# Minibinder variants against a nematode NTF2-related export protein

The target is an NTF2-related export protein from Nematoda.

Target sequence: MSFNPNFEEIGNAFVQHYYSKFDVPDVTVRSSGLSDLYDPQNSYMTFEGVQVKGRDAILQKFASLTFKVIQRAITKTDCQPLPDGSILVAVIGQLKTDDDPVQSYNQFFILRPSAGAFFISNEIFRLVLHDH

Starting binder sequence: SLSDEEIIEKMKAAFEKIKAAKKTVAGLKELLAATERALRETQEMIAAANTTLLNRVEFYLLVFILMIQKKIREKEAEERGGGPQ

Predicted complex (target, then binder):
């Protein structure tokens, strides 16, 4: 495997695609739009410190989120090629769910090539919270 | 609406056009417009009946759009306001 020369375009298109599937009001539509992005067994997500493994558990975690409306502003997306043809994607942005305050967040993905497509092998989501 | 075979054929055609039209800003802009139309059509089909194939097609059309836009920016920088070549 070698570095993917199109890592930046793939990573940026992925972020646009991912949020178009995530930022929908209907949980069933969200799950169906995201399902193929995760591997049944080999996707690993840390969501606000909670470890979740595999497509079904990850989709169930997303289904447990109670928001009906989400608004998002991406501040910056950074992409890096990895030696095995995977792509590291790092997102900094802001989101607002329902009537909650605007929150800054960080989100990271590793996109792994498999059978002519990419799946999310690793993901981290973290709200940037400063109050203690 | 388009069948799965027609969708695959449109993607294949778009990829071949990217390979063939790499030399001029005008040609790249035509390809960009065609790819953007294909994306809109795909999104309409997804709204009617979401499938794994359609979601994959949508993703790769987004990738193609960004690749073409990058090539246009690179070519315009080389030509400094040039027209078709």
């Amino acid at each position: 495997m070698s570095f993917n020369p199109n890592f930046e375009e793939i990573g940026n298109a992925f972020v646009q695609h991912y949020y178009s599937k995530f930022d929908v009001p209907d949980v069933t539509v969200r799950s169906s739009g995201l399902s193929d992005l995760y591997d049944p067994q080999n996707s690993y997500m840390t969501f606000e410190g909670v470890q979740v493994k595999g497509r079904d558990a990850i989709l169930q975690k997303f289904a447990s989120l109670t928001f009906k409306v989400i608004q998002r502003a991406i501040t910056k997306t950074d992409c890096q090629p990895l030696p095995d043809g995977s792509i590291l994607v790092a997102v900094i942005g802001q989101l607002k769910t329902d009537d909650d305050p605007v929150q800054s967040y960080n989100q990271f993905f590793i996109l792994r090539p498999s059978a002519g497509a990419f799946f999310i092998s690793n993901e981290i989501f973290r709200l940037v919270l400063h109050d203690h | 609406s388009l069948s799965d075979e027609e969708i695959i054929e449109k993607m294949k055609a778009a990829f071949e056009k990217i390979k063939a039209a790499k030399k001029t800003v005008a040609g790249l802009k035509e390809l960009l417009a065609a790819t953007e139309r294909a994306l809109r059509e795909t999104q309409e089909m997804i709204a009617a009946a979401n499938t794994t194939l359609l979601n994959r097609v949508e993703f790769y059309l987004l990738v193609f759009i960004l690749m073409i836009q990058k090539k246009i920016r690179e070519k315009e920088a080389e030509e400094r306001g040039g027209g078709p070549q």

Every structure and binding outcome here is a computed prediction, and none has been measured.

1. Val57Ile, in the binder's third helix, is predicted to leave the stability of the complex about where it was. Neither valine nor isoleucine keeps up a contact with the target, so the extra methyl group has no direct partner there. Elsewhere, binder Arg56 and Phe59 pick up contacts with target Ala117 and Ile10 respectively, while binder Asn50 loses its hydrogen bond to target Ser32. The starting sequence remains the working design.

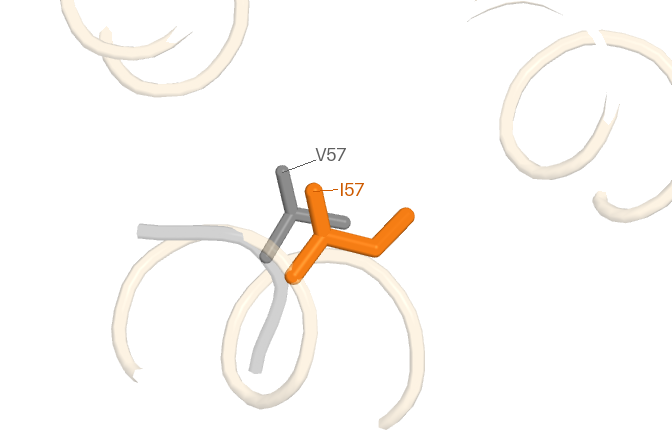
Val57Ile, with the old side chain in gray and the new in orange; target residues, blue in close-ups, are too distant to be drawn here. In every panel, a dashed line is a polar contact in that particular model; a bond that most other predictions lack is treated as absent in the text.

2. Met67Ile, farther along helix 3, makes no appreciable difference to predicted stability. Methionine lies against target Asn6 and Glu9, whereas the shorter, branched isoleucine reaches only Glu9. The Asn6 contact seems dispensable, although small gains elsewhere, such as binder Phe59 meeting target Ile10, could offset its loss. Met67 stays.

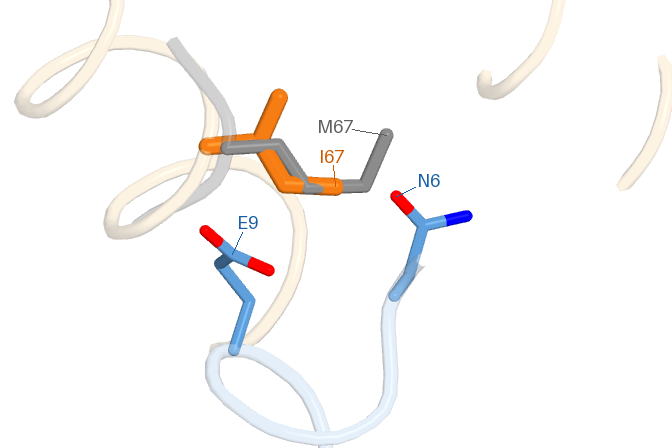
Met67Ile beside target Asn6 and Glu9.

3. Leu66Arg is predicted to stabilize the complex. Leucine at this helix 3 position rests against Glu9, Asn12 and Ala13 on a target helix. Arginine preserves those contacts and adds a hydrogen bond to target Gln16. The likely advantage is that its long aliphatic stem does the leucine's job while its polar tip engages an amide that leucine cannot bond with. Arg66 enters the working design.

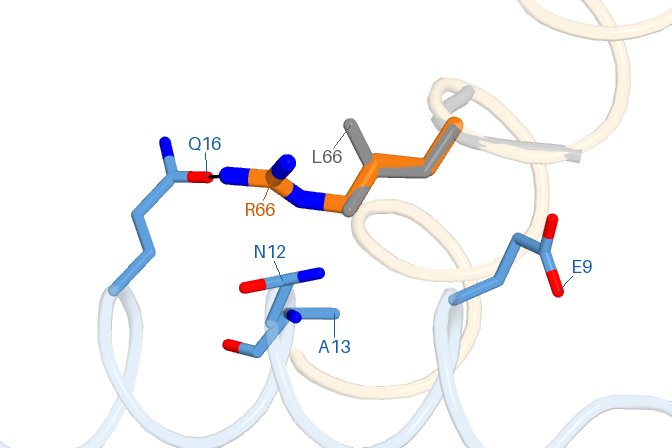
Leu66Arg with target Glu9, Asn12, Ala13 and Gln16.

4. Asn55Tyr, early in helix 3, is predicted to destabilize the complex severely. In the working design, the asparagine hydrogen-bonds to target Lys21 and Asp36. Tyrosine instead leans against target Lys21, Ser32 and Gly33 without those bonds, and binder Thr52 also loses its hydrogen bond to Asp36. A new salt bridge from binder Arg56 to Asp36 does not make up the difference. The site appears to suit a compact amide that can both donate and accept, and Asn55 is retained.

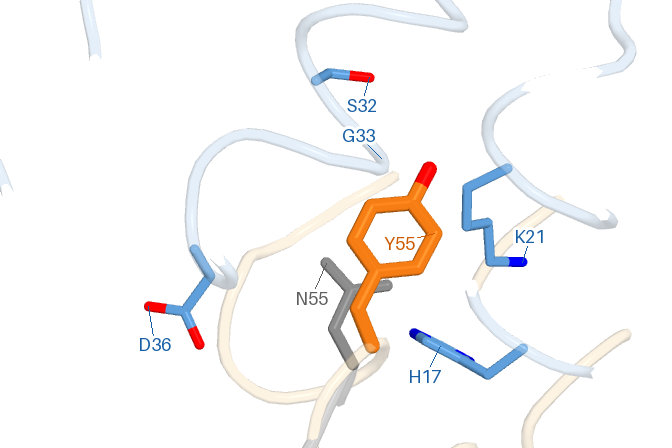
Asn55Tyr among target His17, Lys21, Ser32, Gly33 and Asp36.

5. With Asn50His, the modelled complex is about as stable as before. This residue sits in the loop preceding helix 3, where asparagine only grazes target Ser32 and Gly33. Histidine brushes the same residues and target Asp36 without engaging any of them firmly. Binder Asn55 gains a hydrogen bond to the Gly33 backbone, to no evident benefit, and the replacement is not carried forward.

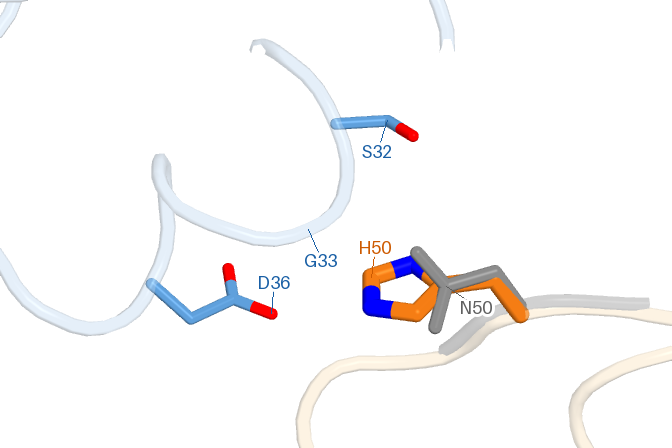
Asn50His near target Ser32, Gly33 and Asp36.

6. The prediction for Lys70Thr is a destabilized complex. Lysine extends from helix 3 to form a salt bridge with target Glu9, while threonine, short and uncharged, scarcely reaches that glutamate. Loss of the ion pair is the simplest explanation, as no other contact changes. The working design keeps Lys70.

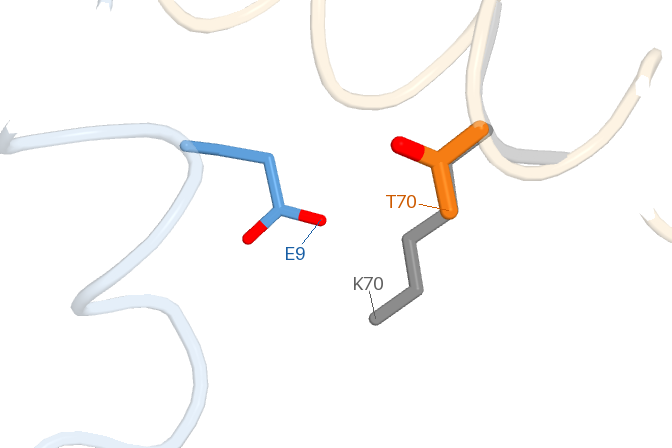
Lys70Thr opposite target Glu9.

7. Arg56Gly is predicted neither to stabilize nor to destabilize the complex. The arginine, in helix 3, lies against Ala117 on a target strand, and glycine has no lasting contact with the target. Since the whole side chain can go without a clear penalty, that contact probably contributes little. With nothing gained, Arg56 remains.

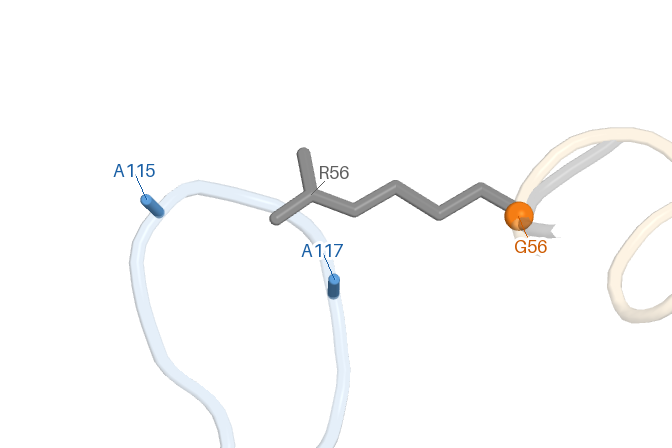
Arg56Gly with target Ala115 and Ala117.

8. Arg66Glu leaves predicted stability essentially unchanged. Despite the reversed charge, glutamate reproduces the arginine's contacts with target Glu9, Asn12 and Ala13, along with the hydrogen bond to Gln16. Binder Leu62 also comes to rest on target Ala13. This suggests that position 66 depends more on reach and a hydrogen-bonding tip than on charge, which is reasonable because a glutamine amide can partner either a donor or an acceptor. Arg66 stays in the working design.

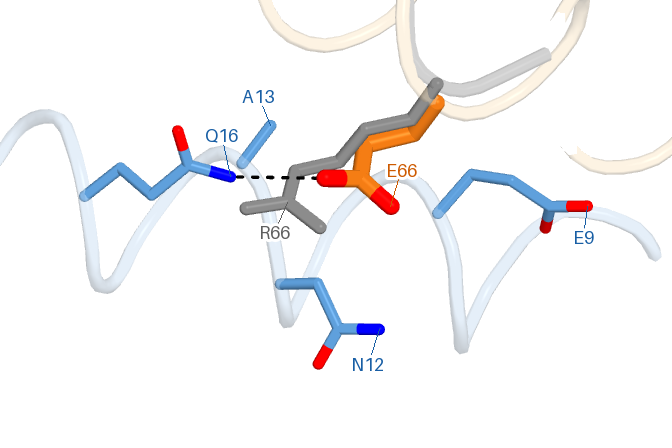
Arg66Glu alongside target Glu9, Asn12, Ala13 and Gln16.

9. Ala49Gly, in the loop before helix 3, is predicted to stabilize the complex. Neither residue has a persistent contact with the target. Nearby, binder Asn55 gains a hydrogen bond to the backbone of target Gly33, and binder Thr52 loses its bond to target Asp36. Glycine's backbone freedom may let the start of the helix settle differently, but the contacts alone do not explain the gain, since the same Gly33 bond appeared with Asn50His to no effect. Gly49 joins Arg66 in the working design.

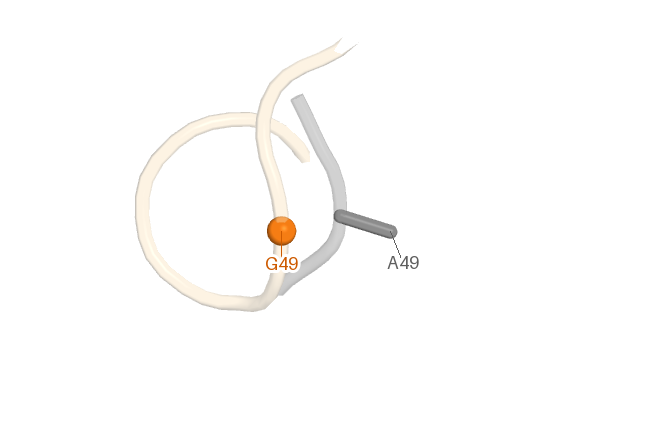
Ala49Gly, with no target residue near enough to be drawn.

10. Ile8Val has no clear effect on the computed stability of the complex. The isoleucine, in the binder's first helix, makes no sustained contact with the target, whereas valine settles against Gly116 in a target loop. That added touch apparently counts for little, and the working design retains Ile8.

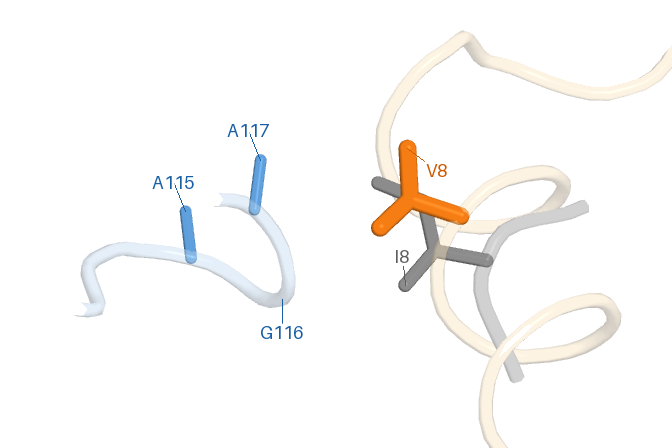
Ile8Val near target Ala115, Gly116 and Ala117.

11. Arg66Val is predicted to destabilize the complex by a wide margin. Valine holds on to target Glu9 but gives up the contacts with Asn12 and Ala13 and the hydrogen bond to Gln16. Binder Asn55 also loses its bond to the backbone of target Gly33. Leucine, arginine and glutamate all span this patch of target helix, so valine is probably too short, and its branching at the beta carbon is less favorable in a helix. Arg66 is kept.

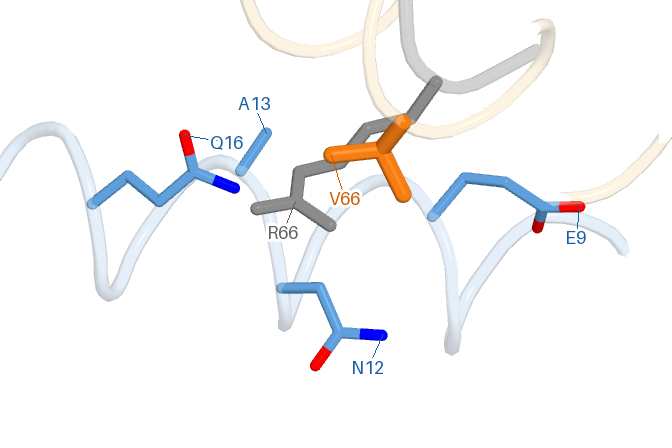
Arg66Val facing target Glu9, Asn12, Ala13 and Gln16.

12. For Tyr60His, in helix 3, the prediction is a complex of much the same stability. Tyrosine hydrogen-bonds to the backbone of target Gly116, and histidine does likewise, so either polar ring seems adequate. An additional bond from binder Asn55 to the backbone of target Ser32 brings no clear advantage. Tyr60 remains in place.

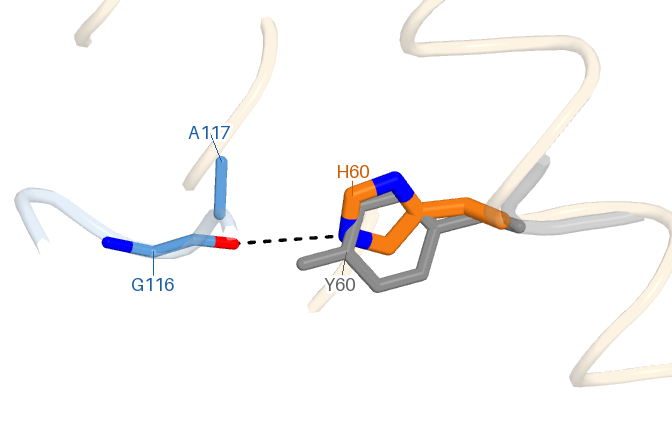
Tyr60His beside target Gly116 and Ala117.

13. Lys70Tyr strongly destabilizes the predicted complex. The salt bridge to target Glu9 disappears, and the tyrosine makes only glancing contact with that residue. As with threonine, removing the positive charge is the likely cost. The contacts do not show why the penalty is larger here, though a rigid ring may be harder to accommodate. Lys70 is again retained.

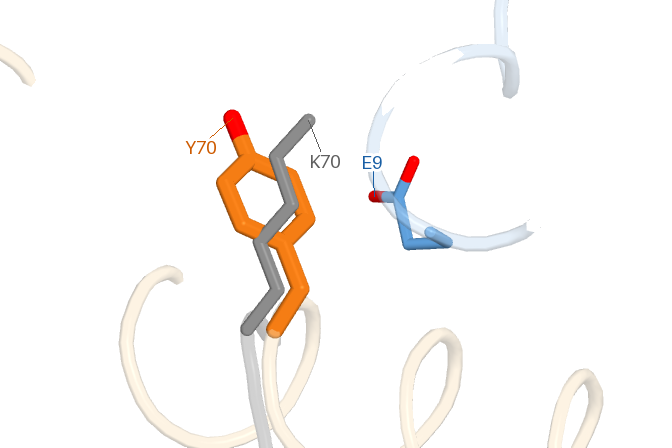
Lys70Tyr with target Glu9.

14. Lys70Arg is predicted to be neutral for the stability of the complex. Arginine preserves the salt bridge to target Glu9, lies against that residue and adds a hydrogen bond to target Asn6. Set beside threonine and tyrosine, this points to a positive charge on a long, flexible side chain as the feature that matters, with the extra contacts adding little. The working design continues with lysine.

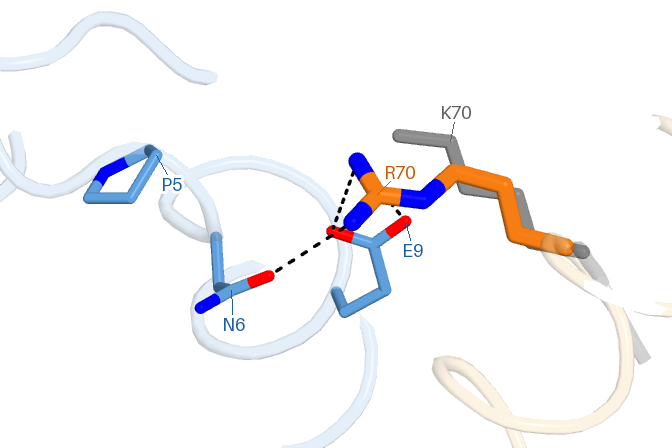
Lys70Arg with target Pro5, Asn6 and Glu9.

15. Asn55Asp is expected to destabilize the complex. The asparagine hydrogen-bonds to target Lys21, Asp36 and the Gly33 backbone. Aspartate exchanges this network for contact and a salt bridge with Lys21 alone. Binder Thr52 also comes away from target Asp36, although binder Arg56 forms a salt bridge to it. Because the shape hardly changes, the loss is probably chemical: aspartate lacks the amide's donor group and brings a negative charge near Asp36. Asn55 stays.

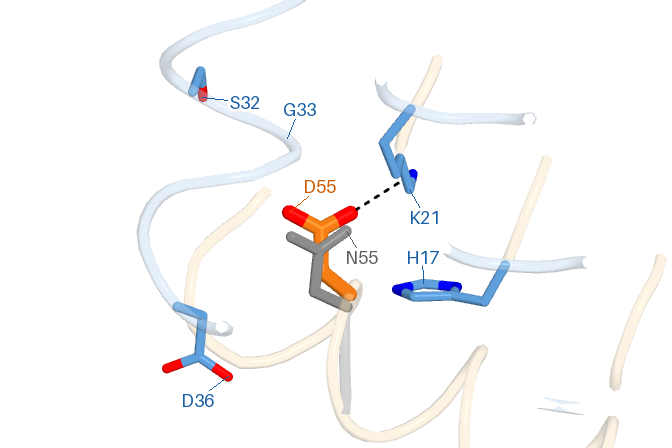
Asn55Asp among target His17, Lys21, Ser32, Gly33 and Asp36.

16. With Glu58Pro, the complex is predicted to be destabilized. Glutamate rests against target His17 and forms a salt bridge with target Lys21, while proline merely skims His17. Proline also lacks the backbone amide hydrogen that a helix uses, and may distort helix 3. Consistent with that, binder Asn55 loses its bonds to target Gly33 and Asp36, and binder Tyr60 its bond to target Gly116, as new ones form from Asn55 to target Ser32 and from binder Arg56 to Asp36. This variant cannot separate lost charge from altered backbone. Glu58 is retained.

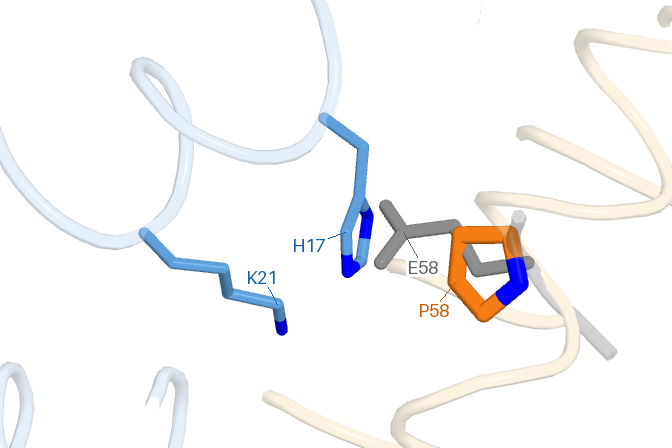
Glu58Pro opposite target His17 and Lys21.

17. Val57Ile, now made in a working design carrying Ala49Gly+Leu66Arg, is predicted to stabilize the complex. Neither side chain has a steady target contact and nothing shifts elsewhere at the interface, so the contacts offer no explanation. Isoleucine might improve the binder's internal packing or suit the helix better. The same replacement was neutral in the starting sequence, which suggests that its effect depends on the background. Ile57 is carried forward.

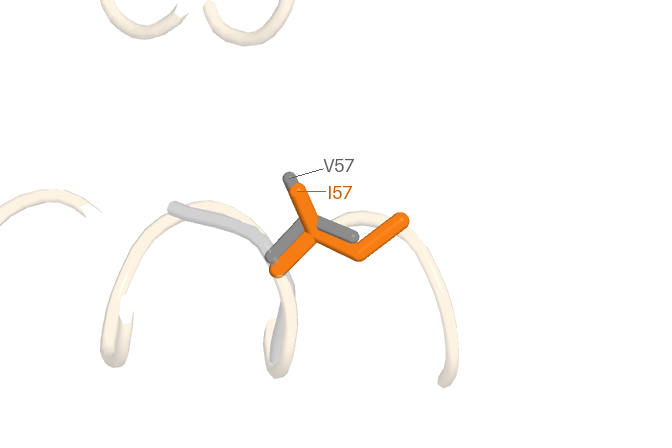
Val57Ile, with no target residue close enough to appear.

18. Arg56Glu destabilizes the modelled complex. The contact with target Ala117 goes, but glycine lost it too without penalty, albeit in an earlier working design. A more plausible cause is the new negative charge in the vicinity of target Asp36. Neighboring binder Asn55 loses its packing against Asp36 and its bond to the backbone of target Gly33, and a restored hydrogen bond from binder Thr52 to Asp36 does not compensate. The working design keeps Arg56.

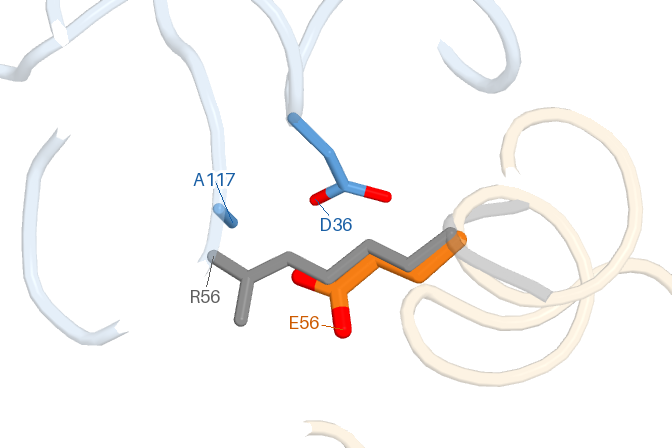
Arg56Glu with target Asp36 and Ala117.

19. Met67Arg is predicted to destabilize the complex. Methionine now touches only target Glu9, whereas arginine touches target Asn6 as well, yet forms no salt bridge with the glutamate. The contacts therefore do not account for the loss. Given that isoleucine was tolerated, the position may prefer a nonpolar side chain, or another positive charge may sit poorly one turn from binder Lys70. Met67 is kept.

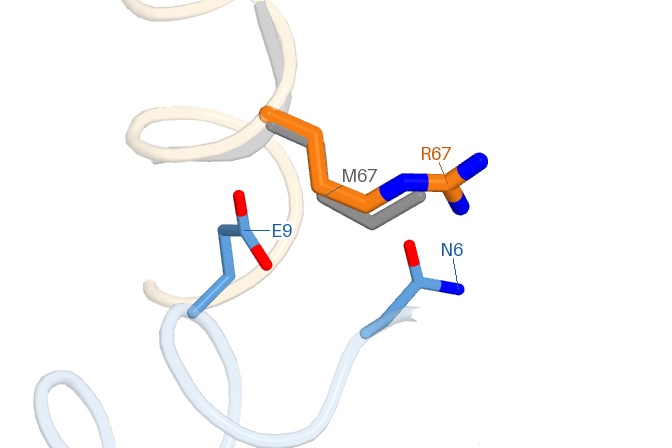
Met67Arg beside target Asn6 and Glu9.

The best design overall is variant 17, which carries Ala49Gly+Val57Ile+Leu66Arg. Its complex is predicted to be far more stable than that of the starting binder, and its interface is modelled with confidence.

Final binder sequence: SLSDEEIIEKMKAAFEKIKAAKKTVAGLKELLAATERALRETQEMIAAGNTTLLNRIEFYLLVFIRMIQKKIREKEAEERGGGPQ

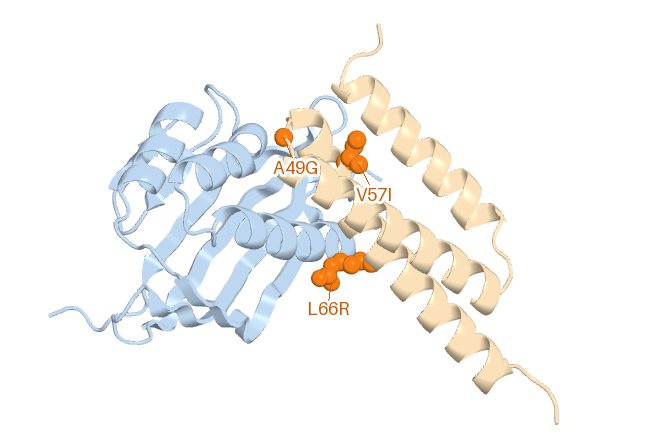
The whole final complex, with the target in pale blue, the binder in pale orange and the side chains that differ from the start as orange spheres.

For this target, the predictions favor a binder helix with a nonpolar center and well-matched polar groups on either side. In the center, binder Phe59 lies against target Ala13, Phe14 and His17, binder Leu62 against His17, and binder Val63 against target Ile10 and Ala13. These positions were never varied, so their importance is inferred from the structure alone. The same holds for the outlying contacts of binder Glu5, Lys12 and Thr52 with target Ala115, Gly116 and Asp36, respectively.

Toward the start of helix 3, the predictions favor a small neutral amide at binder position 55, bonding to target Lys21, Gly33 and Asp36, and glutamate over proline at 58, paired with Lys21. Farther along, binder position 66 does best with a long side chain that covers target Glu9, Asn12 and Ala13 and hydrogen-bonds to Gln16, with either charge accepted. Binder position 67 suits methionine or isoleucine, and 70 calls for lysine or arginine to pair with target Glu9. Gly49 and Ile57 in the binder are favored too, though neither steadily touches the target.

The binder choices predicted to weaken the complex are a bulky ring or an acid at 55, an acid at 56, proline at 58, a short branched side chain at 66, arginine at 67, and an uncharged residue at 70.